The binder covers a surface made almost entirely of loops on its target, a YbhB/YbcL family Raf kinase inhibitor-like protein. Prolines, glycines and a few larger nonpolar side chains lie beside an acidic stretch, with one phenylalanine contributed by a strand. All structures here are computer models of the complex, and all binding outcomes are predicted from them rather than measured.

Target sequence: MPETANDFIIYSKVIVNGGKIPAKYTCDGEDISPQLSWSGAPAGTVSYALIVDDPDAPGKEFTHWVVYNLPADMVELEEGMAAFEIIKKGGSQGKNDLGMQGYGGPCPPKGKPHRYRFRIYALDTKLDLPSGVTKNNVMSLMKRHILAEAGIVGLYKRV

Starting binder, an 89-residue minibinder: SAIELVEELAEEMLEEVDKMVDIEVAETRKEIKEAVEALGGTEEEYEEAMEEVEEIAEHKRLMLKQLVRKIEKEIIKEIKELEALLGLQ

This is the structural model for those sequences.
């Protein structure tokens, strides 16, 4: 049997790892979140956190999406999933670096492509945090609770 | 219409973003020029500092405009939902 059959992975119907992010999911299009799926979460997973960021942003990395307390039985975020649907399932969204809760798509300065990291964390706990917290608040609280981590990278360049 | 008013307001806010960022860059340029002169720095040192400032400012401009557009879209969505509810009359 393959050694990777039970690995924790994240993937998307619309973003191949290392591939281009379609403009639909960026400031040059509808600016909505892409579809994401994951599988292979370890036994003992209680919740997930999802963080999307751009390490190539000028100055410092830029956080595009912070989601946490997704329920253990969730395996997908649909395209453009509204904040109320996340809350209904018990999840929360933090504040991105645009200053809002939820997803803000890629919008890099014209020039070189930027790498957008879509990272999911399987956690052995729920995080006792209000909505609207930062990536750093989530990362700090979850670091001793991470059972597994998975990610893909999408590329986007504006011309 | 209500939608047209929101669209007009969004365009005004985009203009304000440009003004805000331009003012911040101008103030930063003045501060950097004074600091470089006070330290006996060169025109090249000034230009290097300003390149980084302008790159960060351009990213901030894009992000603030993206925020304005997302708020605009959300308000328009809410107006359309309300209009649909009233149109069910």
């Amino acid at each position: 049997m393959p050694e990777t059959a039970n690995d924790f992975i994240i993937y998307s119907k619309v973003i191949v790892n290392g591939g281009k992010i379609p403009a639909k999911y960026t400031c040059d299009g509808e600016d909505i979140s892409p579809q994401l799926s994951w599988s292979g979460a370890p036994a003992g997973t209680v919740s997930y956190a999802l963080i999307v960021d751009d390490p190539d942003a000028p100055g410092k990395e830029f956080t595009h999406w912070v989601v946490y307390n997704l329920p253990a039985d969730m395996v997908e975020l649909e395209e453009g999933m509204a904040a109320f649907e996340i809350i209904k399932k018990g999840g929360s969204q933090g504040k991105n670096d645009l200053g809002m809760q939820g997803y803000g798509g890629p919008c890099p300065p014209k020039g070189k492509p930027h790498r957008y990291r879509f990272r999911i964390y399987a956690l052995d706990t729920k995080l006792d945090l209000p909505s609207g917290v930062t990536k750093n608040n989530v990362m700090s609280l979850m670091k001793r609770h991470i059972l597994a981590e998975a990610g893909i990278v999408g590329l986007y360049k504006r011309v | 219409s209500a939608i047209e008013l929101v669209e007009e307001l969004a365009e005004e806010m985009l203009e304000e973003v440009d003004k805000m960022v331009d003012i911040e860059v101008a103030e930063t340029r003045k501060e950097i020029k004074e600091a470089v002169e006070a330290l006996g720095g060169t025109e090249e040192e000034y230009e290097e500092a300003m390149e980084e400032v302008e790159e960060i400012a351009e990213h901030k401009r894009l992000m603030l405009k993206q925020l304005v557009r997302k708020i605009e879209k959300e308000i328009i969505k809410e107006i359309k939902e309300l209009e649909a509810l009233l149109g069910l009359q």

The binder meets the target with its second helix. At one end of the interface, binder E55, I56, H59 and L62 cover a patch formed by target P58, G59, F62 and P109. In the middle, binder M63, Q66 and L67 lie against target C27, L98, M100 and C107. Binder Q66, K70 and K73 make polar contacts with target D31 and nearby loop backbone. Each variant is compared with the template, meaning the best design so far, and every edit is in the binder.

## Variant 1: E55L

E55L is predicted to be helpful. In the starting design, this glutamate on the second helix rests against target P58 without a salt bridge or hydrogen bond to the target. Leucine keeps that contact and also reaches target P109, while binder L62 gains a contact with target C107. Proline rings offer a nonpolar surface, which probably suits leucine better than a carboxylate that needs water or a polar partner. E55L is carried forward in the template.

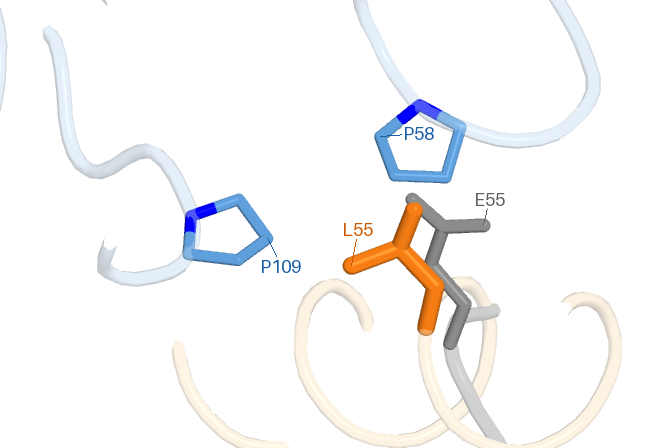
The E55L edit beside target P58 and P109, with the old side chain in gray, the new one in orange and target residues in blue. These views use one predicted model apiece and draw its polar contacts as dashes; the text counts only contacts that most of the models share.

## Variant 2: L62Q

The L62Q variant scores below the template. Binder L62, about two turns along the helix from position 55, lies against target C107 and P109. Glutamine gives up both contacts and forms a hydrogen bond with target R158. A bond to a flexible arginine, made in competition with water, seems a poor exchange for covering this nonpolar spot. The template keeps leucine.

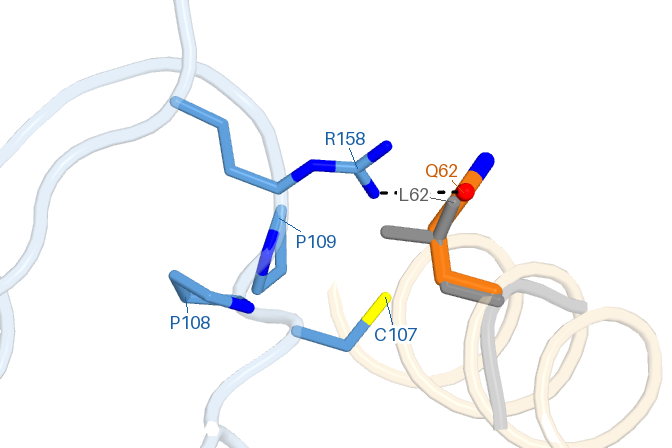
The L62Q edit with target C107, P108, P109 and R158.

## Variant 3: L67F

L67F is disfavored by the calculation. Binder L67 sits against target M100, and phenylalanine has the same partner, so the differences lie among the neighbors. Binder M63 picks up target H64 and binder L64 picks up target L98, but binder L62 loses target C107, binder Q66 loses target L98, and binder K70 loses target M100. The larger, stiffer ring may disturb how the surrounding side chains fit. The edit is not kept.

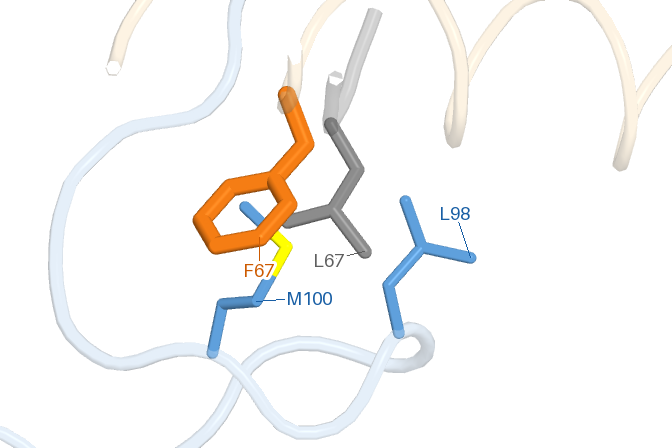
The L67F edit near target L98 and M100.

## Variant 4: L62E

L62E is computed to be unfavorable. Like glutamine, glutamate leaves the target C107 and P109 surface that leucine covers and engages target R158, this time through a salt bridge. Even a complementary charge does not appear to repay the lost nonpolar contact. The template still carries only E55L.

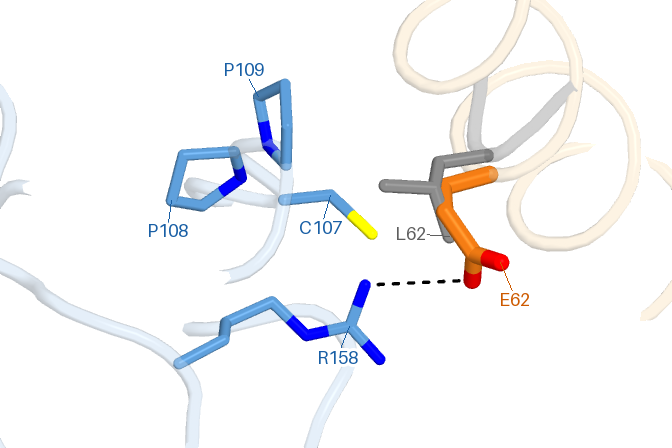
The L62E edit with target C107, P108, P109 and R158.

## Variant 5: I23Q and M63Q

Together, I23Q and M63Q score above the template. Binder position 23 is on the first helix and has no lasting contact with the target as either residue. Position 63 is in the middle of the interface, where methionine touches target F62, L98 and C107. Glutamine still lies against F62 and L98, and now makes a hydrogen bond to the backbone of C107.

Loops often leave backbone groups available for bonding, and glutamine can reach one while retaining much of methionine's shape. That is a plausible source of the gain, although neither edit is tested alone and I23Q could contribute. Both join E55L in the template.

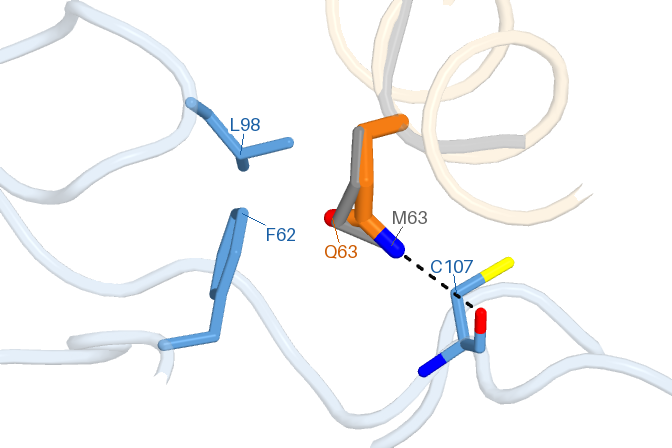
The M63Q edit among target F62, L98 and C107.

## Variant 6: L67F

On the updated template, L67F is again predicted to be harmful. Phenylalanine contacts target M100 just as leucine does, and this time no neighboring contacts change, so the contacts do not explain the result. The losses in variant 3 therefore cannot be the whole story, and the ring may simply fit here less well. Leucine stays.

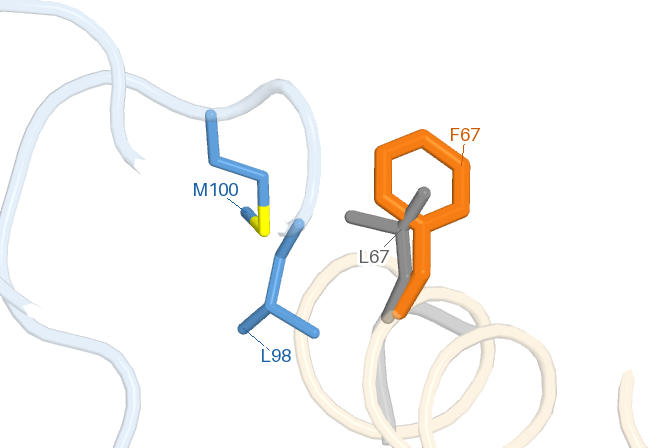
The L67F edit beside target L98 and M100.

## Variant 7: L67F and K73R

The combination of L67F and K73R scores far below the template. Binder position 67 remains against target M100. Binder K73, which starts out hydrogen bonded to the backbone of target G29 and E30, only grazes those residues in the current template. Arginine instead forms a salt bridge with target D31.

The drop is larger than for L67F alone, suggesting that K73R adds a cost in this setting. Target D31 already partners binder Q66 and K70 in the template, so another side chain might compete with them, though no lost contact shows this. Neither edit is kept.

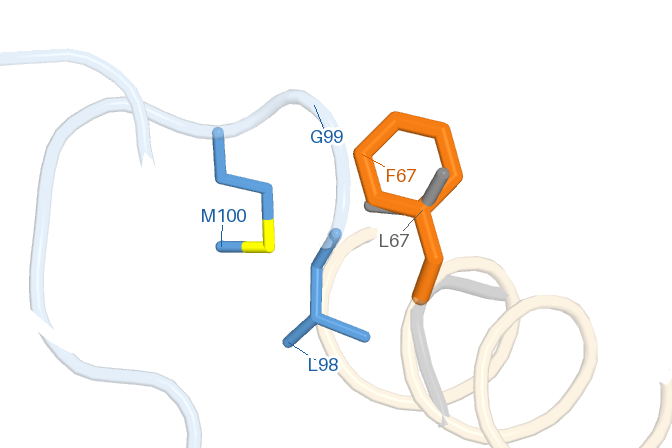
The L67F edit with target L98, G99 and M100.

## Variant 8: K70L

K70L is predicted to be harmless, leaving the result about level with the template. Binder K70 forms a salt bridge with target D31, hydrogen bonds to the backbone of D31 and Y103, and lies against D31 and M100. Leucine retains only the close fit against D31 and M100.

The polar bonds may add little once the cost of drawing lysine away from water is paid, or leucine's nonpolar contact may make up for them. With no clear gain, the template keeps K70.

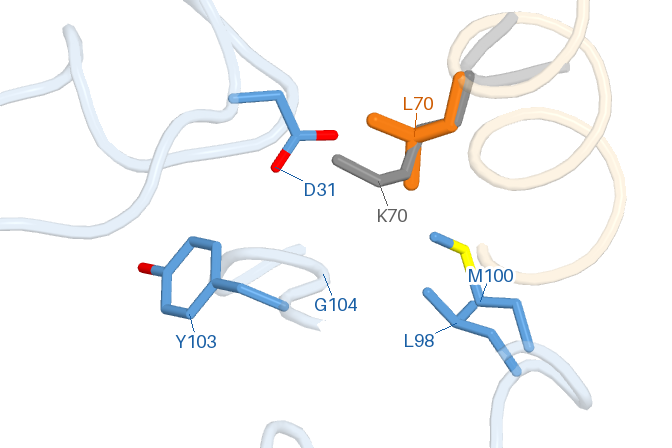
The K70L edit among target D31, L98, M100, Y103 and G104.

## Variant 9: L67W

The calculation disfavors L67W. Where leucine touches only target M100, tryptophan spreads across L98, M100, G102, Y103 and G104. Binder L64 also gains target L98, but binder Q66 loses that residue and binder K70 loses target M100. The indole covers more of the target, apparently at its neighbors' expense. Together with the phenylalanine results, this suggests that an aromatic ring is a poorer fit than leucine, which is retained.

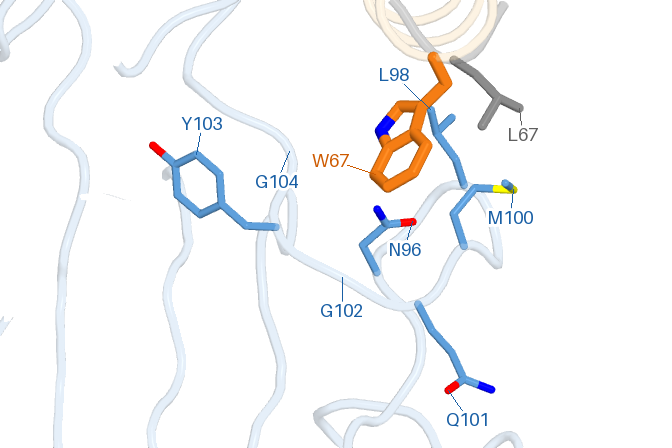
The L67W edit with target N96, L98 and the stretch from M100 to G104.

## Variant 10: H59W

H59W is computed to be unfavorable. Binder H59 sits among target P58, F62 and P109, and tryptophan keeps these partners while adding A57. Farther along, binder Q66 gains target C107 and binder K73 bonds to the backbone of target G29.

However, binder L55 loses target P58 and P109, and binder I56 loses P58. The larger ring probably holds this end of the helix away from the prolines, undoing the fit established with E55L. Histidine remains in the template.

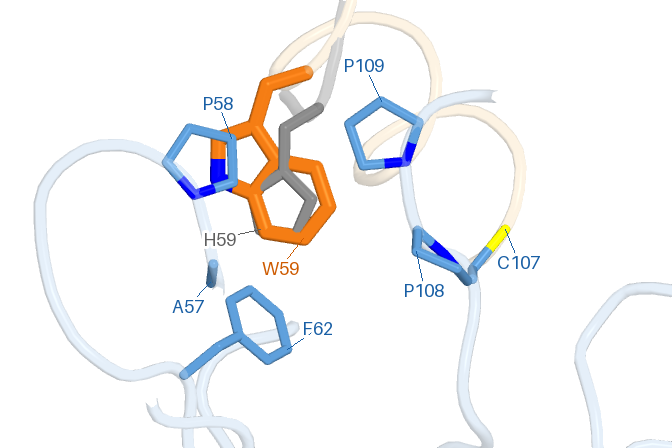
The H59W edit with target A57, P58, F62, C107, P108 and P109.

## Variant 11: Q63D and K70R

Q63D with K70R is predicted to be very harmful. Aspartate at binder position 63 still touches target F62 and L98 but loses glutamine's hydrogen bond to the C107 backbone. Arginine at position 70 keeps the salt bridge with target D31, the contact with M100 and the bond to the Y103 backbone, while losing the bond to the D31 backbone and the close fit against that residue.

Aspartate is shorter than glutamine and puts a charge beside nonpolar side chains, which makes it the likelier cause, especially as position 70 tolerates leucine. The paired edits cannot be separated, however, and both are dropped.

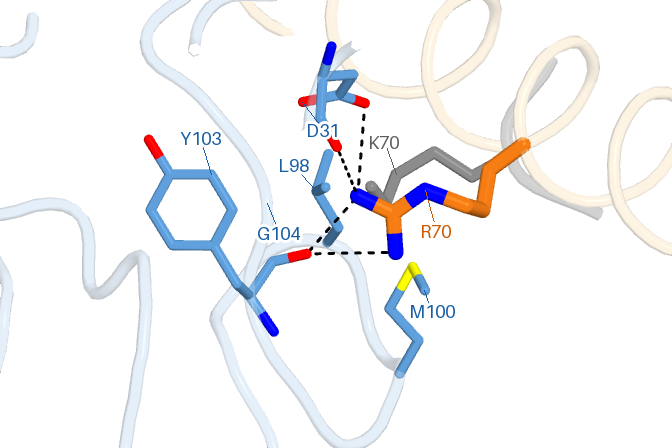
The K70R edit among target D31, L98, M100, Y103 and G104.

## Variant 12: K73E

The K73E variant scores far below the template. Lysine makes only glancing contact with target G29 and E30, yet with glutamate the calculation cannot place the binder reliably, so the new contacts are unknown. This target loop is acidic, carrying D28, E30 and D31, and a negative charge facing it is likely to be repelled. Charge can matter even where a side chain makes little direct contact. The template keeps K73.

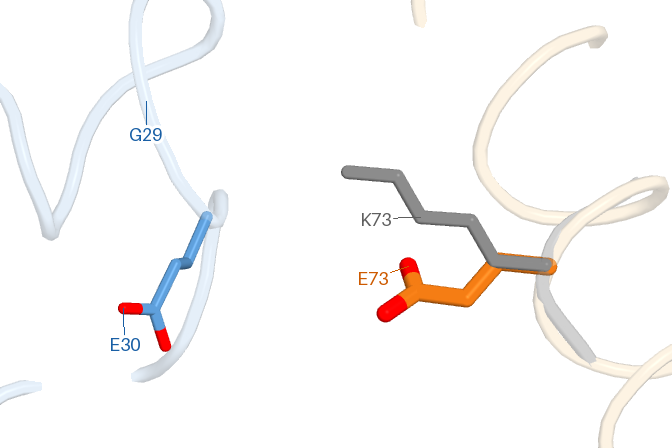
The K73E edit near target G29 and E30, with the variant laid onto the earlier design's pose.

## Variant 13: L62K and Q66L

L62K together with Q66L is strongly disfavored by the calculation. In the template, binder L62 touches target C107. Binder Q66 fits against target C27, D31 and L98 and hydrogen bonds to D31 and the G105 backbone.

The variant binds in a different modeled pose, with lysine bonded to the backbone of target C27 and G29 and leucine only brushing E30 and D31. Leucine cannot supply glutamine's hydrogen bonds, and position 62 has already fared poorly with polar residues, so either edit could unsettle the helix. Neither is carried forward.

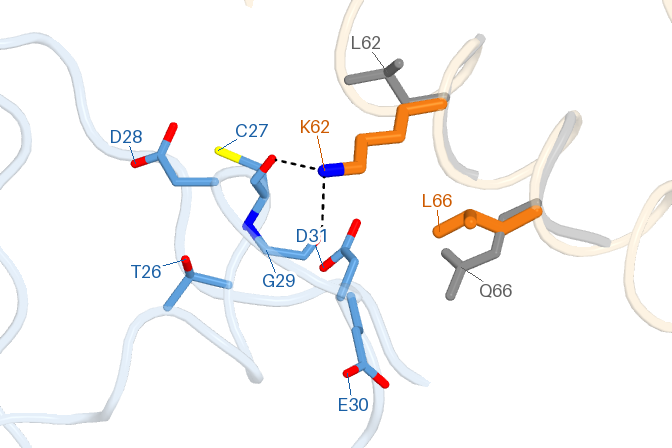
The Q66L and L62K edits near target T26 to D31, with the old binder laid onto the new pose.

## Variant 14: V53A and K73R

V53A and K73R together are computed to be neutral. Binder position 53, on the second helix, makes no persistent target contact as valine or alanine. Arginine at position 73 replaces lysine's faint contact with hydrogen bonds to the backbone of target G29 and E30, while binder Q63 loses target L98.

Arginine preserves the positive charge and here engages the loop backbone instead of D31 as in variant 7. It thus appears tolerable in some settings, though V53A could mask a gain or a loss. The template is unchanged.

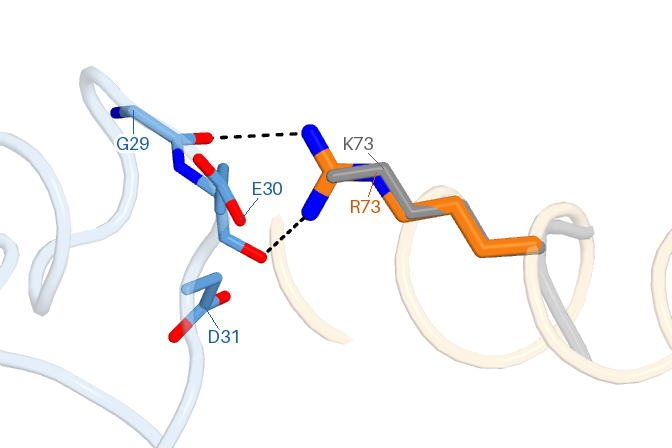
The K73R edit beside target G29, E30 and D31.

## Variant 15: E58V and L62Y

E58V with L62Y is computed to be highly unfavorable. Binder E58 only skims target P109, whereas valine rests on P58. Tyrosine at position 62 extends well beyond leucine's contact with target C107, touching A57, P58, F62, P108 and P109 and bonding to the C107 backbone.

The binder shifts in the model. Its H59 gains target K60 and a bond to the P58 backbone, and its Q63 bonds to the backbone of target D97. Meanwhile, binder L55 loses both prolines and I56 loses P58. As with H59W, a bulky ring may be displacing the helix, although valine's share is unknown. Both edits are dropped.

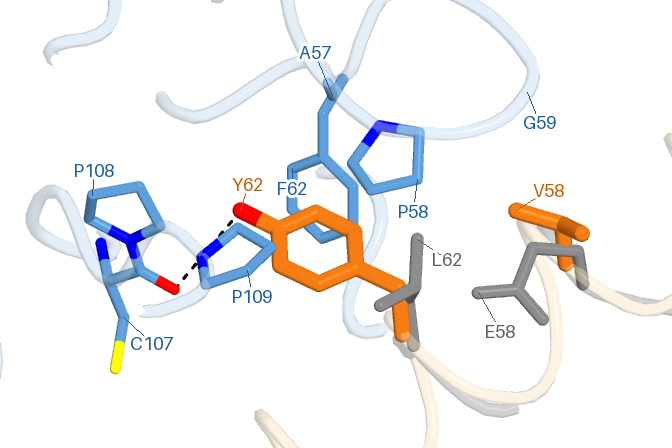
The L62Y and E58V edits with target A57, P58, G59, F62 and C107 to P109, with the old binder laid onto the new pose.

## Variant 16: Q66S

Q66S is predicted to be very harmful. Serine keeps a hydrogen bond with target D31 but loses glutamine's bond to the G105 backbone and its fit against C27, D31 and L98. Binder K70 also loses its salt bridge with D31 and its contact with M100.

New contacts do not compensate: binder E52 bonds to the backbone of target G59, binder Q63 touches target C107, and binder L64 touches target L98. Glutamine's length, as well as its polarity, appears to be needed to span these loops. Q66 stays.

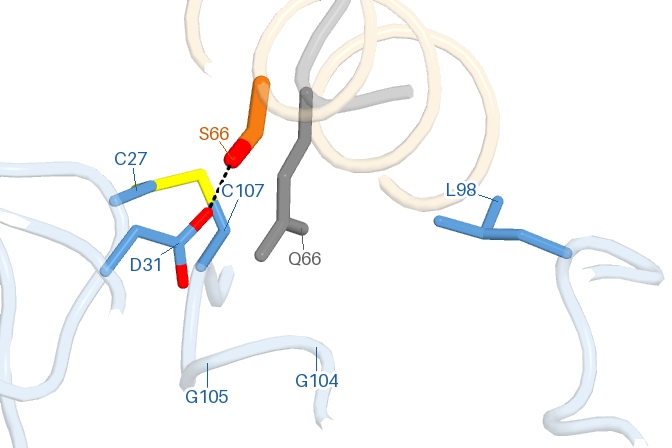
The Q66S edit among target C27, D31, L98, G104, G105 and C107.

## The final design

The best design overall is variant 5, which carries I23Q, E55L and M63Q. It scores above the starting design, and its interface is modeled with confidence. That interface runs along the second helix from binder L55, on the target's prolines, to binder E74, against target F84.

Final binder: SAIELVEELAEEMLEEVDKMVDQEVAETRKEIKEAVEALGGTEEEYEEAMEEVELIAEHKRLQLKQLVRKIEKEIIKEIKELEALLGLQ

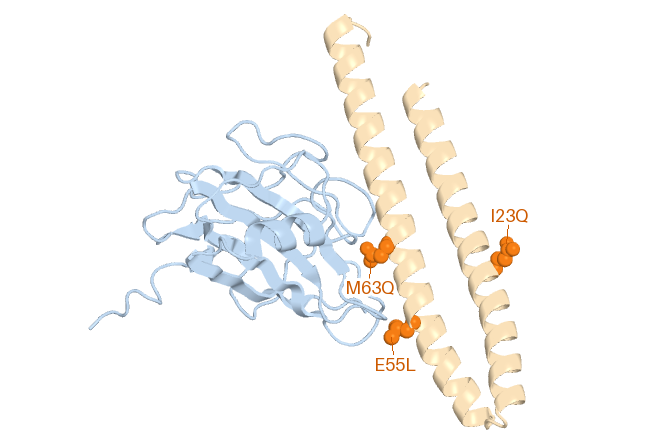
The whole final complex, with the target in pale blue, the binder in pale orange and the side chains that differ from the start as orange spheres.

## What the target wants

The predictions favor moderately sized side chains over the target's nonpolar patches. Binder L55, I56 and H59 cover the region around target P58 and P109, L62 meets target C107, and L67 meets target M100. Leucine is preferred to glutamate at 55 and to every replacement tried at 62 and 67.

In the center, the predictions favor long, neutral side chains that can both fit closely and bond to loop backbone. Binder Q66 has the clearest support, linking target D31 and G105. Q63 plays a similar part at target C107, although its benefit is seen only alongside I23Q. Position 70 accepts lysine or leucine against target D31 and M100, and position 73 is best left positive beside the acidic loop.

The predictions argue against larger aromatic rings at 59, 62 and 67, trading L62 for a polar bond to target R158, shortening Q66, and placing a negative charge at 73 or, less certainly, at 63.